Q: The target is the UPF0305 protein mru_2069 from Methanobrevibacter, or possibly one domain of it: MKSSVLLEEIKENIQNYDIDHIKENLKKEDINPISKQVSEFNLKNYDEIMETKISEEDDFEISDEMIYSMKNEIDLFFKGCSPESEDSFKKFIESICLYLSLIAKKPLHPVGMDFKNGNTVHEEIEDGNTVYYCDLKEYFGKQEKDYYTCKFCVCKTV

The starting design is an 83-residue minibinder: SPSLKDLKEITLHSLIIGIYLADQFGLPKEVEEIIPLYKDKVEKAKSVKEVKELIENFIEAISGYSPDVDPIIRMMKFLAADV

In silico complex, binder last:
């Protein structure tokens, strides 16, 4: 599938998502700091997705098998949830994950997200390019486990 | 087998994602309060055995509140399966 085609599917899937609800939740005084960081990340990615355009020169092929495999992992994660969650929130998360990993080549978690023991995701400049590292992905690699979407994340380990 | 440090990091990460999911699904306030309590307990745990017991107790504590706890339970069961 062309990256431009996948991007248009992603836009169609999220354009009617209730992002105003996310913004309302961010105004709550008792919002958990982690929920705040993830919600801000999702809003930023929503805006980026809706503004992104792929020119014919920048268009590339994405493996249909990779797209299907990633969708299947997300389907398994949400299996048994309420219909409202599957029809709305799942599609939103799926679309953001597909965009970040397969189109933008960006981490699935916020850079600098605080997991109490330091940053889980950090970036470096290597030969003029941004490279991402994730401590959490390193921990799963040591356990020989694929933690649902981490195997699709672009982050490198040490 | 994972080290205590590695198991704590993985478990704490999953509980942090659990806090976000509980908020997004609009789960009962009790679930939103249970998750931070177990996050604190895991931070203070001194053995792999203690962390495993906390994972199993957490799953039991949030079970039955809503079908929308299932992703949180699934994450935690994934951690416990090979420990």
């Amino acid at each position: 599938m062309k990256s431009s085609v996948l991007l248009e599917e992603i836009k169609e899937n999220i354009q009617n998502y209730d992002i105003d609800h996310i913004k309302e939740n961010l105004k709550k005084e008792d919002i958990n700091p982690i929920s705040k960081q993830v919600s801000e990340f999702n809003l930023k990615n929503y805006d980026e997705i809706m503004e992104t355009k792929i020119s014919e020169e920048d268009d590339f092929e994405i493996s249909d098998e990779m797209i299907y495999s990633m969708k299947n992992e997300i389907d398994l994660f949400f299996k048994g949830c309420s219909p409202e969650s599957e029809d709305s929130f799942k599609k939103f998360i799926e679309s953001i994950c597909l965009y970040l990993s397969l189109i933008a080549k960006k981490p699935l978690h916020p850079v600098g997200m605080d997991f109490k023991n330091g940053n889980t995701v950090h970036e470096e400049i290597e030969d003029g390019n941004t490279v991402y590292y994730c401590d959490l992905k390193e921990y799963f690699g040591k356990q020989e486990k694929d933690y649902y979407t981490c195997k699709f994340c672009v982050c490198k380990t040490v | 087998s994972p080290s205590l440090k590695d198991l704590k990091e993985i478990t704490l990460h999953s509980l942090i994602i659990g806090i976000y999911l509980a908020d997004q699904f609009g789960l009962p306030k009790e679930v939103e309060e249970i998750i931070p309590l177990y996050k604190d307990k895991v931070e203070k745990a001194k053995s792999v055995k203690e962390v495993k017991e906390l994972i199993e107790n957490f799953i039991e504590a949030i079970s039955g509140y809503s079908p929308d706890v299932d992703p949180i339970i699934r994450m935690m069961k994934f951690l416990a399966a090979d420990v």

How does it sit on the target?

A: The structures and binding effects here are all computed, and would need experiments to confirm them. The binder mainly uses two helices. On helix 1, Ile10 meets target Tyr139 and Phe140, while Tyr20, Leu21, Gln24 and Phe25 gather around target Phe89. On helix 4, Asp68, Pro71 and Arg74 hold the target stretch from Phe77 to Ser85, and Met75 and Phe78 lie along the target loop from Lys145 to Tyr148.

Q: The first round pairs K29N, in helix 2, with M75F. Binder Lys29 grazes target Asp30, and Met75 rests on target Tyr148. Is binding diminished?

A: Yes, predicted binding is greatly diminished. No reliable pose emerges, so there are no new contacts to read. A rigid ring may not fit where flexible methionine does, but either mutation could be responsible.

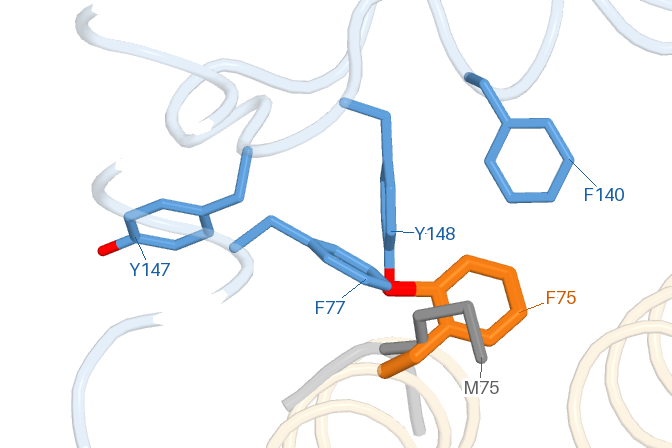
M75F is shown with the old side chain gray, the new one orange, and target Phe77, Phe140, Tyr147 and Tyr148 blue. Dashes in these pictures mark polar contacts in a single prediction; the text goes by what most predictions agree on, which may be fewer bonds.

Q: Binder Pro71 sits against target Phe77 and Cys81. Would a P71E variant outcompete the parent sequence, still the starting design?

A: No, it is predicted to lose badly, and its placement is uncertain. Glutamate probably pays heavily for bringing a charge into a nonpolar contact.

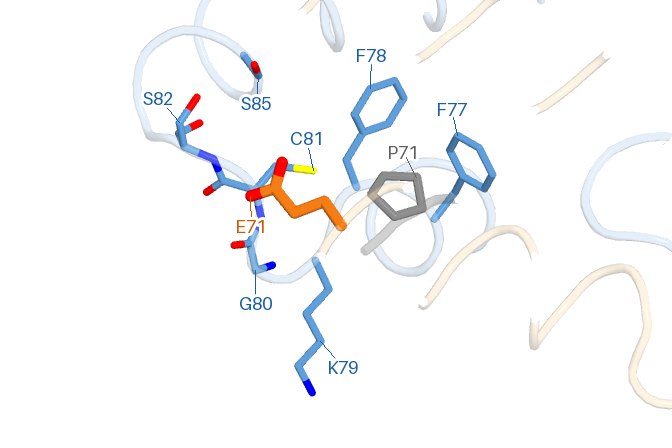
P71E is laid onto the earlier design's pose, near target Phe77, Phe78 and Cys81.

Q: Binder Arg74 hydrogen-bonds to the backbone of target Phe77 and Lys79, and binder Phe78 lies against target Lys145, Asp146 and Tyr147. Is binding better with R74F and F78Y?

A: No, it is predicted to be far worse, with no dependable pose. Phenylalanine cannot supply arginine's side-chain hydrogen bonds, a plausible cause, though the tyrosine may contribute.

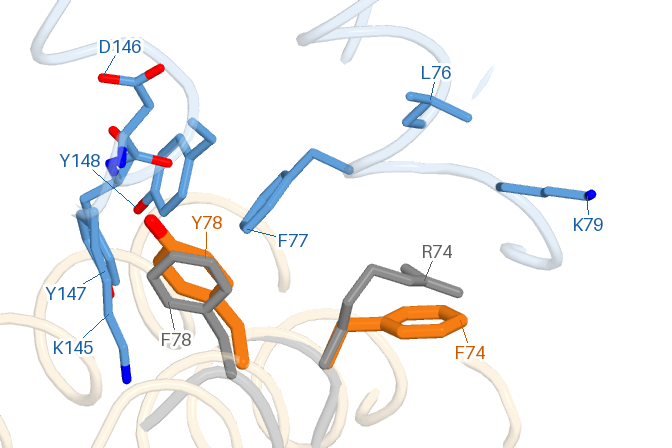
R74F and F78Y are laid onto the earlier design's pose, beside target Phe77, Lys79, Lys145 and Tyr147.

Q: Binder Asp6, in helix 1, has no steady partner, while Phe25 touches target Phe78, Ser85 and Phe89. Does combining D6P and F25M improve, impair or maintain binding?

A: It likely improves binding in the model, and both mutations enter the parent sequence. Pro6 meets target Tyr139, Met25 keeps target Phe78 and Phe89, and binder Pro71 also reaches target Phe78. The added contact or methionine's flexibility could be helping.

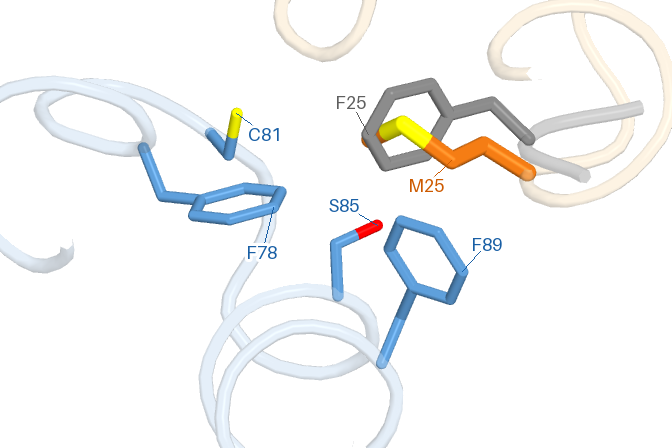
F25M is shown with target Phe78, Cys81, Ser85 and Phe89.

Q: Binder Glu9, in helix 1, only brushes target Asn117 and Asn119. Does binding rise after E9R?

A: Yes, predicted binding rises, and E9R is kept. Arg9 hydrogen-bonds to the backbone of both asparagines and forms a salt bridge with target Asp135. A long, positive side chain seems to suit this acidic neighbor, although binder Phe78 loses a backbone hydrogen bond to target Lys145.

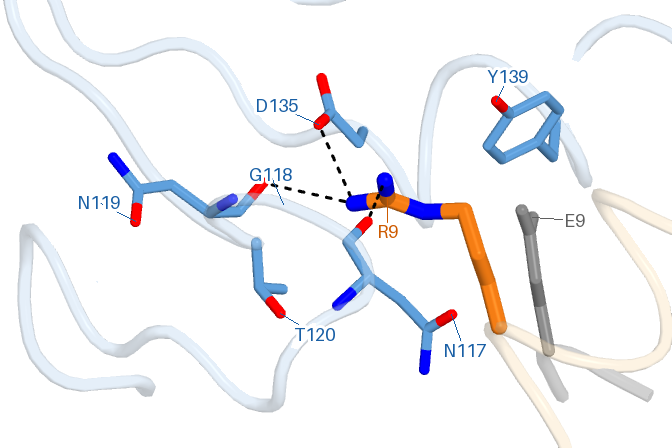
E9R is shown with target Asn117, Asn119 and Asp135.

Q: Binder Ile10 now leans on target Phe140. Is binding diminished in the I10V variant?

A: No, it is computed to be about the same, so the parent sequence keeps isoleucine. Val10 touches target Leu136, Tyr139 and Phe140, suggesting that either branched, nonpolar side chain serves this patch.

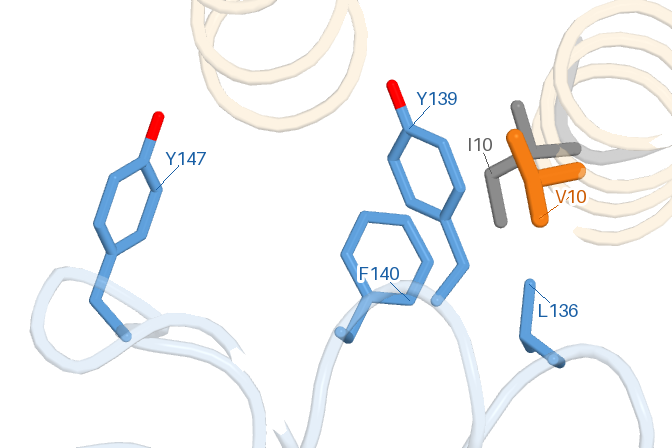
I10V is shown with target Leu136, Tyr139 and Phe140.

Q: Binder Gln24 hydrogen-bonds to target Ser39 and lies against target Phe89. Would Q24L outcompete the parent sequence?

A: No, it is expected to lose. Leucine retains the Phe89 contact but cannot make the hydrogen bond. Binder Tyr20 also loses its bond to target Asn42, while gaining contact with target Ile34. The polar tip of glutamine appears to matter.

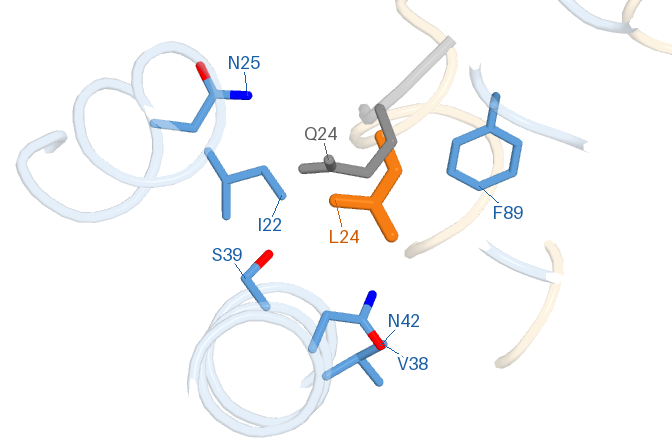
Q24L is shown with target Ser39, Asn42 and Phe89.

Q: Binder Pro6 rests on target Tyr139, and Leu79, in helix 4, currently has no steady contact. Is binding better with P6L and L79I?

A: Yes, it is predicted to be better, and both are carried forward. Leu6 only skims target Leu136 and Tyr139, and Ile79 skims target Tyr148. Binder Asp82 gains packing and a hydrogen bond with target Tyr139, while Arg9 loses its bond to target Asn117. The mutated residues' own contacts explain little, so the benefit may be indirect.

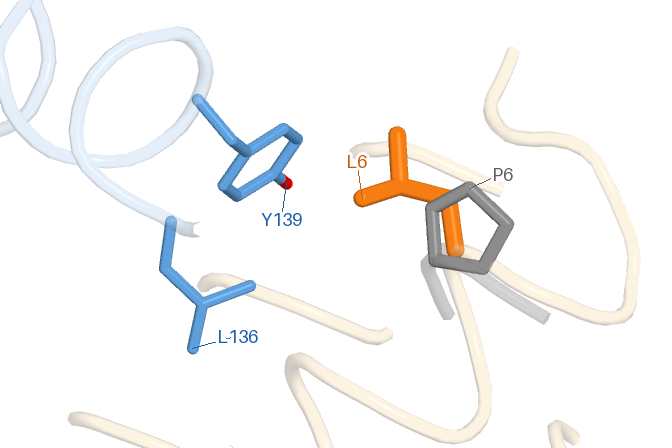
P6L is shown with target Leu136 and Tyr139.

Q: Binder Ile10 contacts target Tyr139 and Phe140, and binder Phe78 contacts target Lys145 and Tyr148. Does binding rise after I10K with F78S?

A: No, predicted binding falls. Lys10 retains only Phe140, and Ser78 touches target Tyr147. Binder Asp82 lets go of target Tyr139, and Asp23 loses a hydrogen bond to target Asn25. Both mutations put polar groups in place of hydrophobic ones near aromatic rings, so either could be costly.

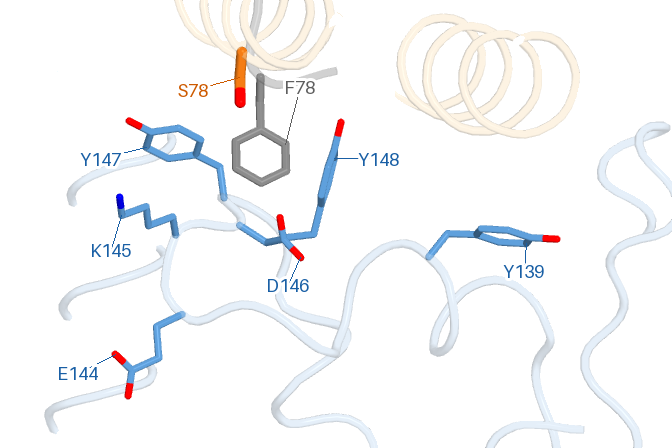
F78S is shown with target Lys145, Tyr147 and Tyr148.

Q: Q24H returns to the binder glutamine that meets target Ser39 and Phe89. Does it improve, impair or maintain binding?

A: It likely impairs binding, by the predictions. His24 hydrogen-bonds to target Tyr17 and touches target Ile22 and Phe89, but the Ser39 bond is gone, and binder Met25 leaves target Phe78. Both leucine and histidine give up Ser39, which suggests that this particular bond is worth keeping.

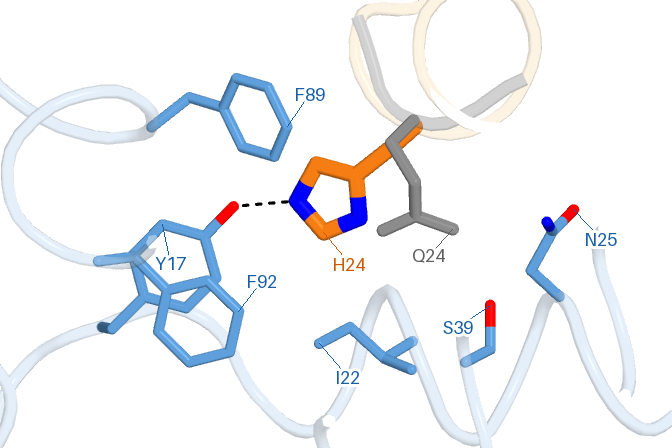
Q24H is shown with target Tyr17, Ile22, Ser39 and Phe89.

Q: Binder Asp70, in helix 4, makes only glancing contact with target Lys79 and Gly80. Is binding diminished in the D70K variant?

A: No, predicted binding is enhanced, and D70K joins the parent sequence. Lys70 settles against Gly80 and hydrogen-bonds to its backbone. Lysine can donate to a carbonyl as aspartate cannot, which probably explains the gain.

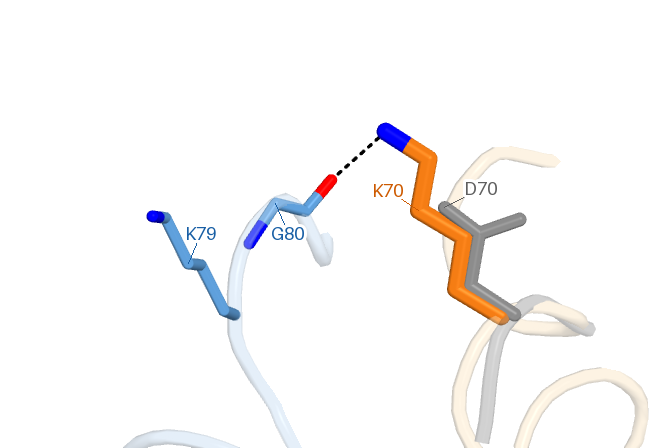
D70K is shown with target Lys79 and Gly80.

Q: Binder Asp82, in helix 4, now hydrogen-bonds to target Tyr139 and forms a salt bridge with target Lys145. Would D82I outcompete the parent sequence?

A: No, the prediction is that it would lose. Ile82 still touches Tyr139 but makes neither polar interaction, the likely cost. Binder Phe78 also shifts from target Lys145 to Phe140 and Gln143.

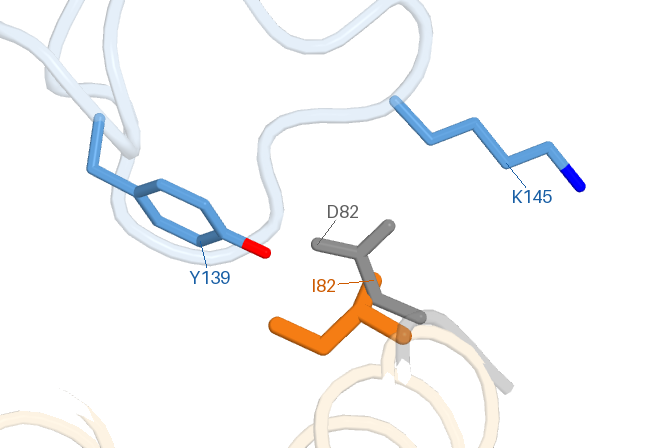
D82I is shown with target Tyr139 and Lys145.

Q: Binder Arg74 bonds to the target backbone at Phe77 and Lys79 and touches target Tyr147, while Met75 lies against target Phe77 and Tyr148. Is binding better with R74E and M75Y?

A: No, modelled binding is far worse. Glu74 hardly reaches Tyr147, whereas Tyr75 keeps methionine's contacts. Binder Lys70 switches backbone partners, and Ser14 loses a hydrogen bond to target Tyr148. Losing arginine's bonds is the likelier cause, though this round does not isolate it.

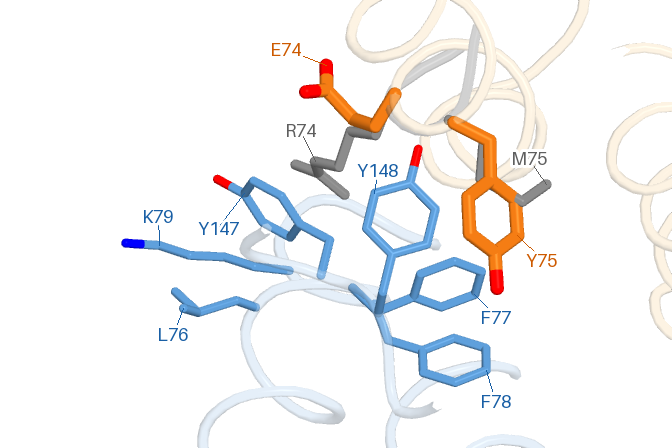
R74E and M75Y are shown with target Phe77, Lys79, Tyr147 and Tyr148.

Q: Binder Phe78 covers target Lys145, Asp146 and Tyr148, and Asp82 holds target Tyr139 and Lys145. Does F78I with D82A improve, impair or maintain binding?

A: It is expected to impair binding. Ile78 touches target Tyr147 instead, Ala82 scarcely meets Tyr139, and binder Ser14 loses its bond to Tyr148. The missing ring and the missing charge may both count.

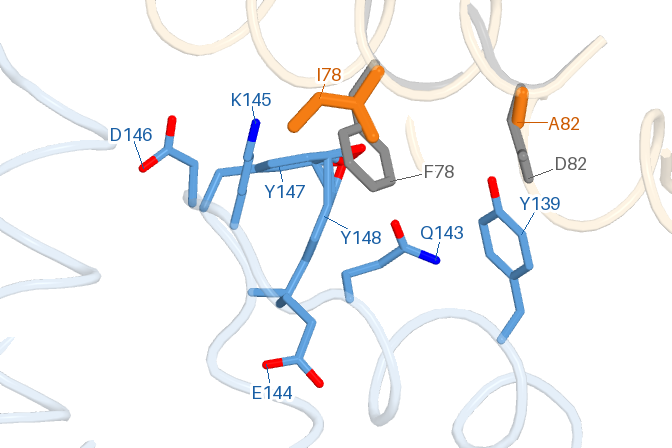
F78I and D82A are shown with target Tyr139, Lys145, Tyr147 and Tyr148.

Q: Binder His13, in helix 1, sits among target His109, Leu136 and Phe140. Does binding rise when H13F is paired with D82W, which replaces the partner of target Tyr139 and Lys145?

A: No, computed binding falls. Phe13 keeps its neighbors and adds target Phe115, while Trp82 rests on Tyr139 without the hydrogen bond or salt bridge. That loss probably dominates, leaving the effect of H13F alone unknown.

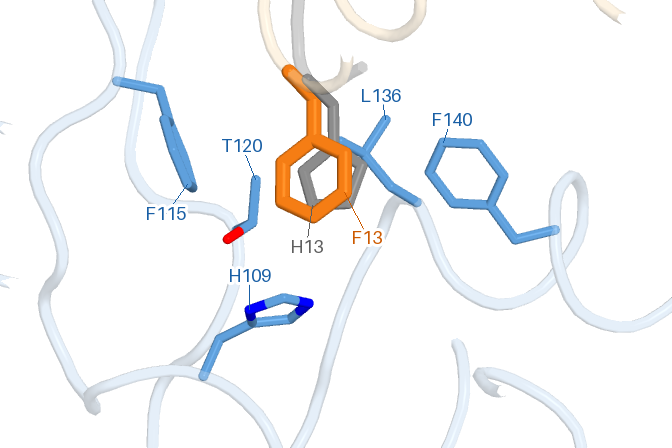
H13F is shown with target His109, Phe115, Leu136 and Phe140.

Q: F78Q and D82L replace the binder's ring on the target Lys145 loop and its aspartate between target Tyr139 and Lys145. Is binding diminished?

A: Yes, it is diminished in the prediction. Gln78 meets target Tyr147, and Leu82 merely grazes target Gln143. Binder Arg9, Ile19 and Arg74 also lose some packing. Moving the polar group to position 78 and the hydrophobic one to 82 seems a poor match for this surface.

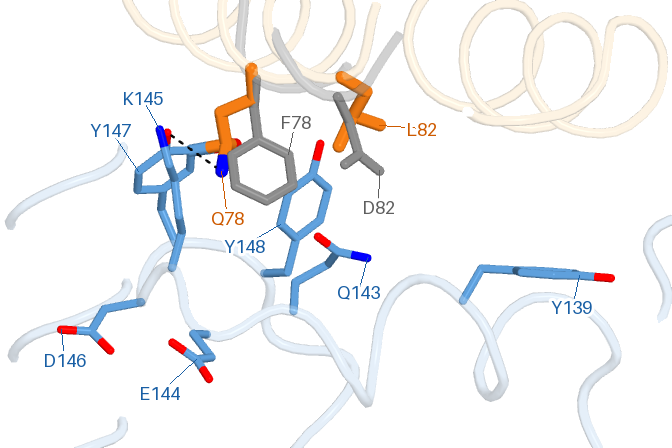
F78Q and D82L are shown with target Tyr139, Gln143, Lys145 and Tyr147.

Q: Binder Asp68 hydrogen-bonds to target Ser82 and Ser85, and Asp82 still engages target Tyr139 and Lys145. Would D68I with D82F outcompete the parent sequence?

A: No, it is predicted to lose by a wide margin. Ile68 only brushes target Cys81 and Ser82, and Phe82 lies against target Tyr139 and Gln143. Both aspartates' polar bonds disappear. The drop exceeds those of other variants at position 82, hinting that Asp68 matters, though neither mutation is tested alone.

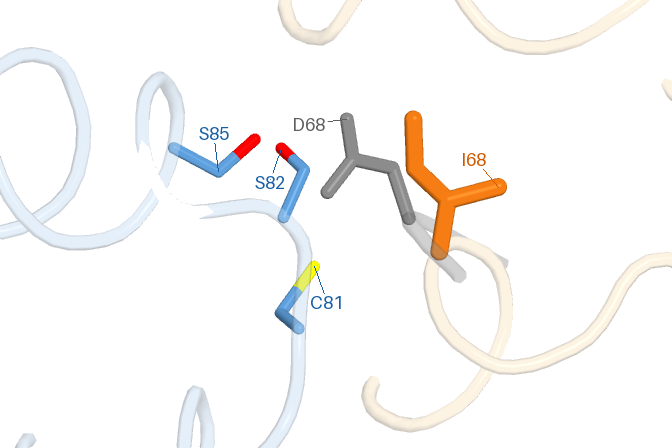
D68I is shown with target Cys81, Ser82 and Ser85.

Q: Which design comes out best overall?

A: The one carrying D6L, E9R, F25M, D70K and L79I relative to the start. It is predicted to bind far better than the starting design, with a confidently modelled interface. Its sequence is: SPSLKLLKRITLHSLIIGIYLADQMGLPKEVEEIIPLYKDKVEKAKSVKEVKELIENFIEAISGYSPDVKPIIRMMKFIAADV

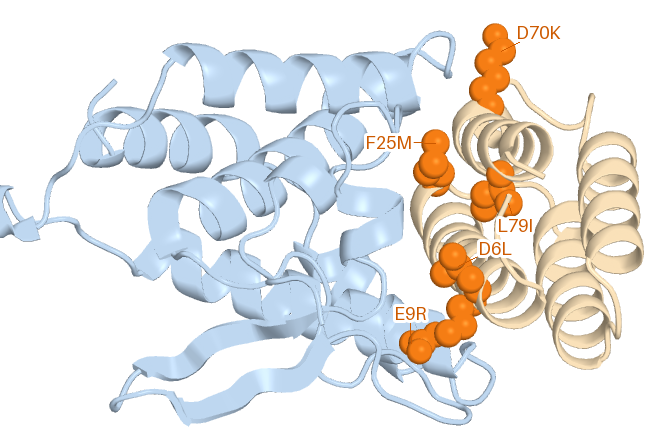
The final complex is shown with the target pale blue, the binder pale orange, and side chains that differ from the start as orange spheres.

Q: What does this target want from a binder?

A: The predictions favor nonpolar side chains against its aromatic patches. That means isoleucine or valine at binder position 10 for target Tyr139 and Phe140, Tyr20, Leu21 and Met25 around target Phe89, and Pro71 and Met75 on target Phe77. They also favor keeping binder Phe78 along the target Lys145 loop, though its replacements all come paired with other mutations.

Around that packing, they favor specific polar partners: binder Arg9 for target Asp135, Gln24 for target Ser39, Asp68 for target Ser82 and Ser85, and Asp82 for target Tyr139 and Lys145. Long hydrogen-bond donors at binder positions 70 and 74 suit the target backbone from Phe77 to Gly80.

They argue against glutamate at position 71 and against trading those polar partners for hydrophobic bulk. Aromatic rings at position 75 also deserve caution, although they appear only alongside other mutations.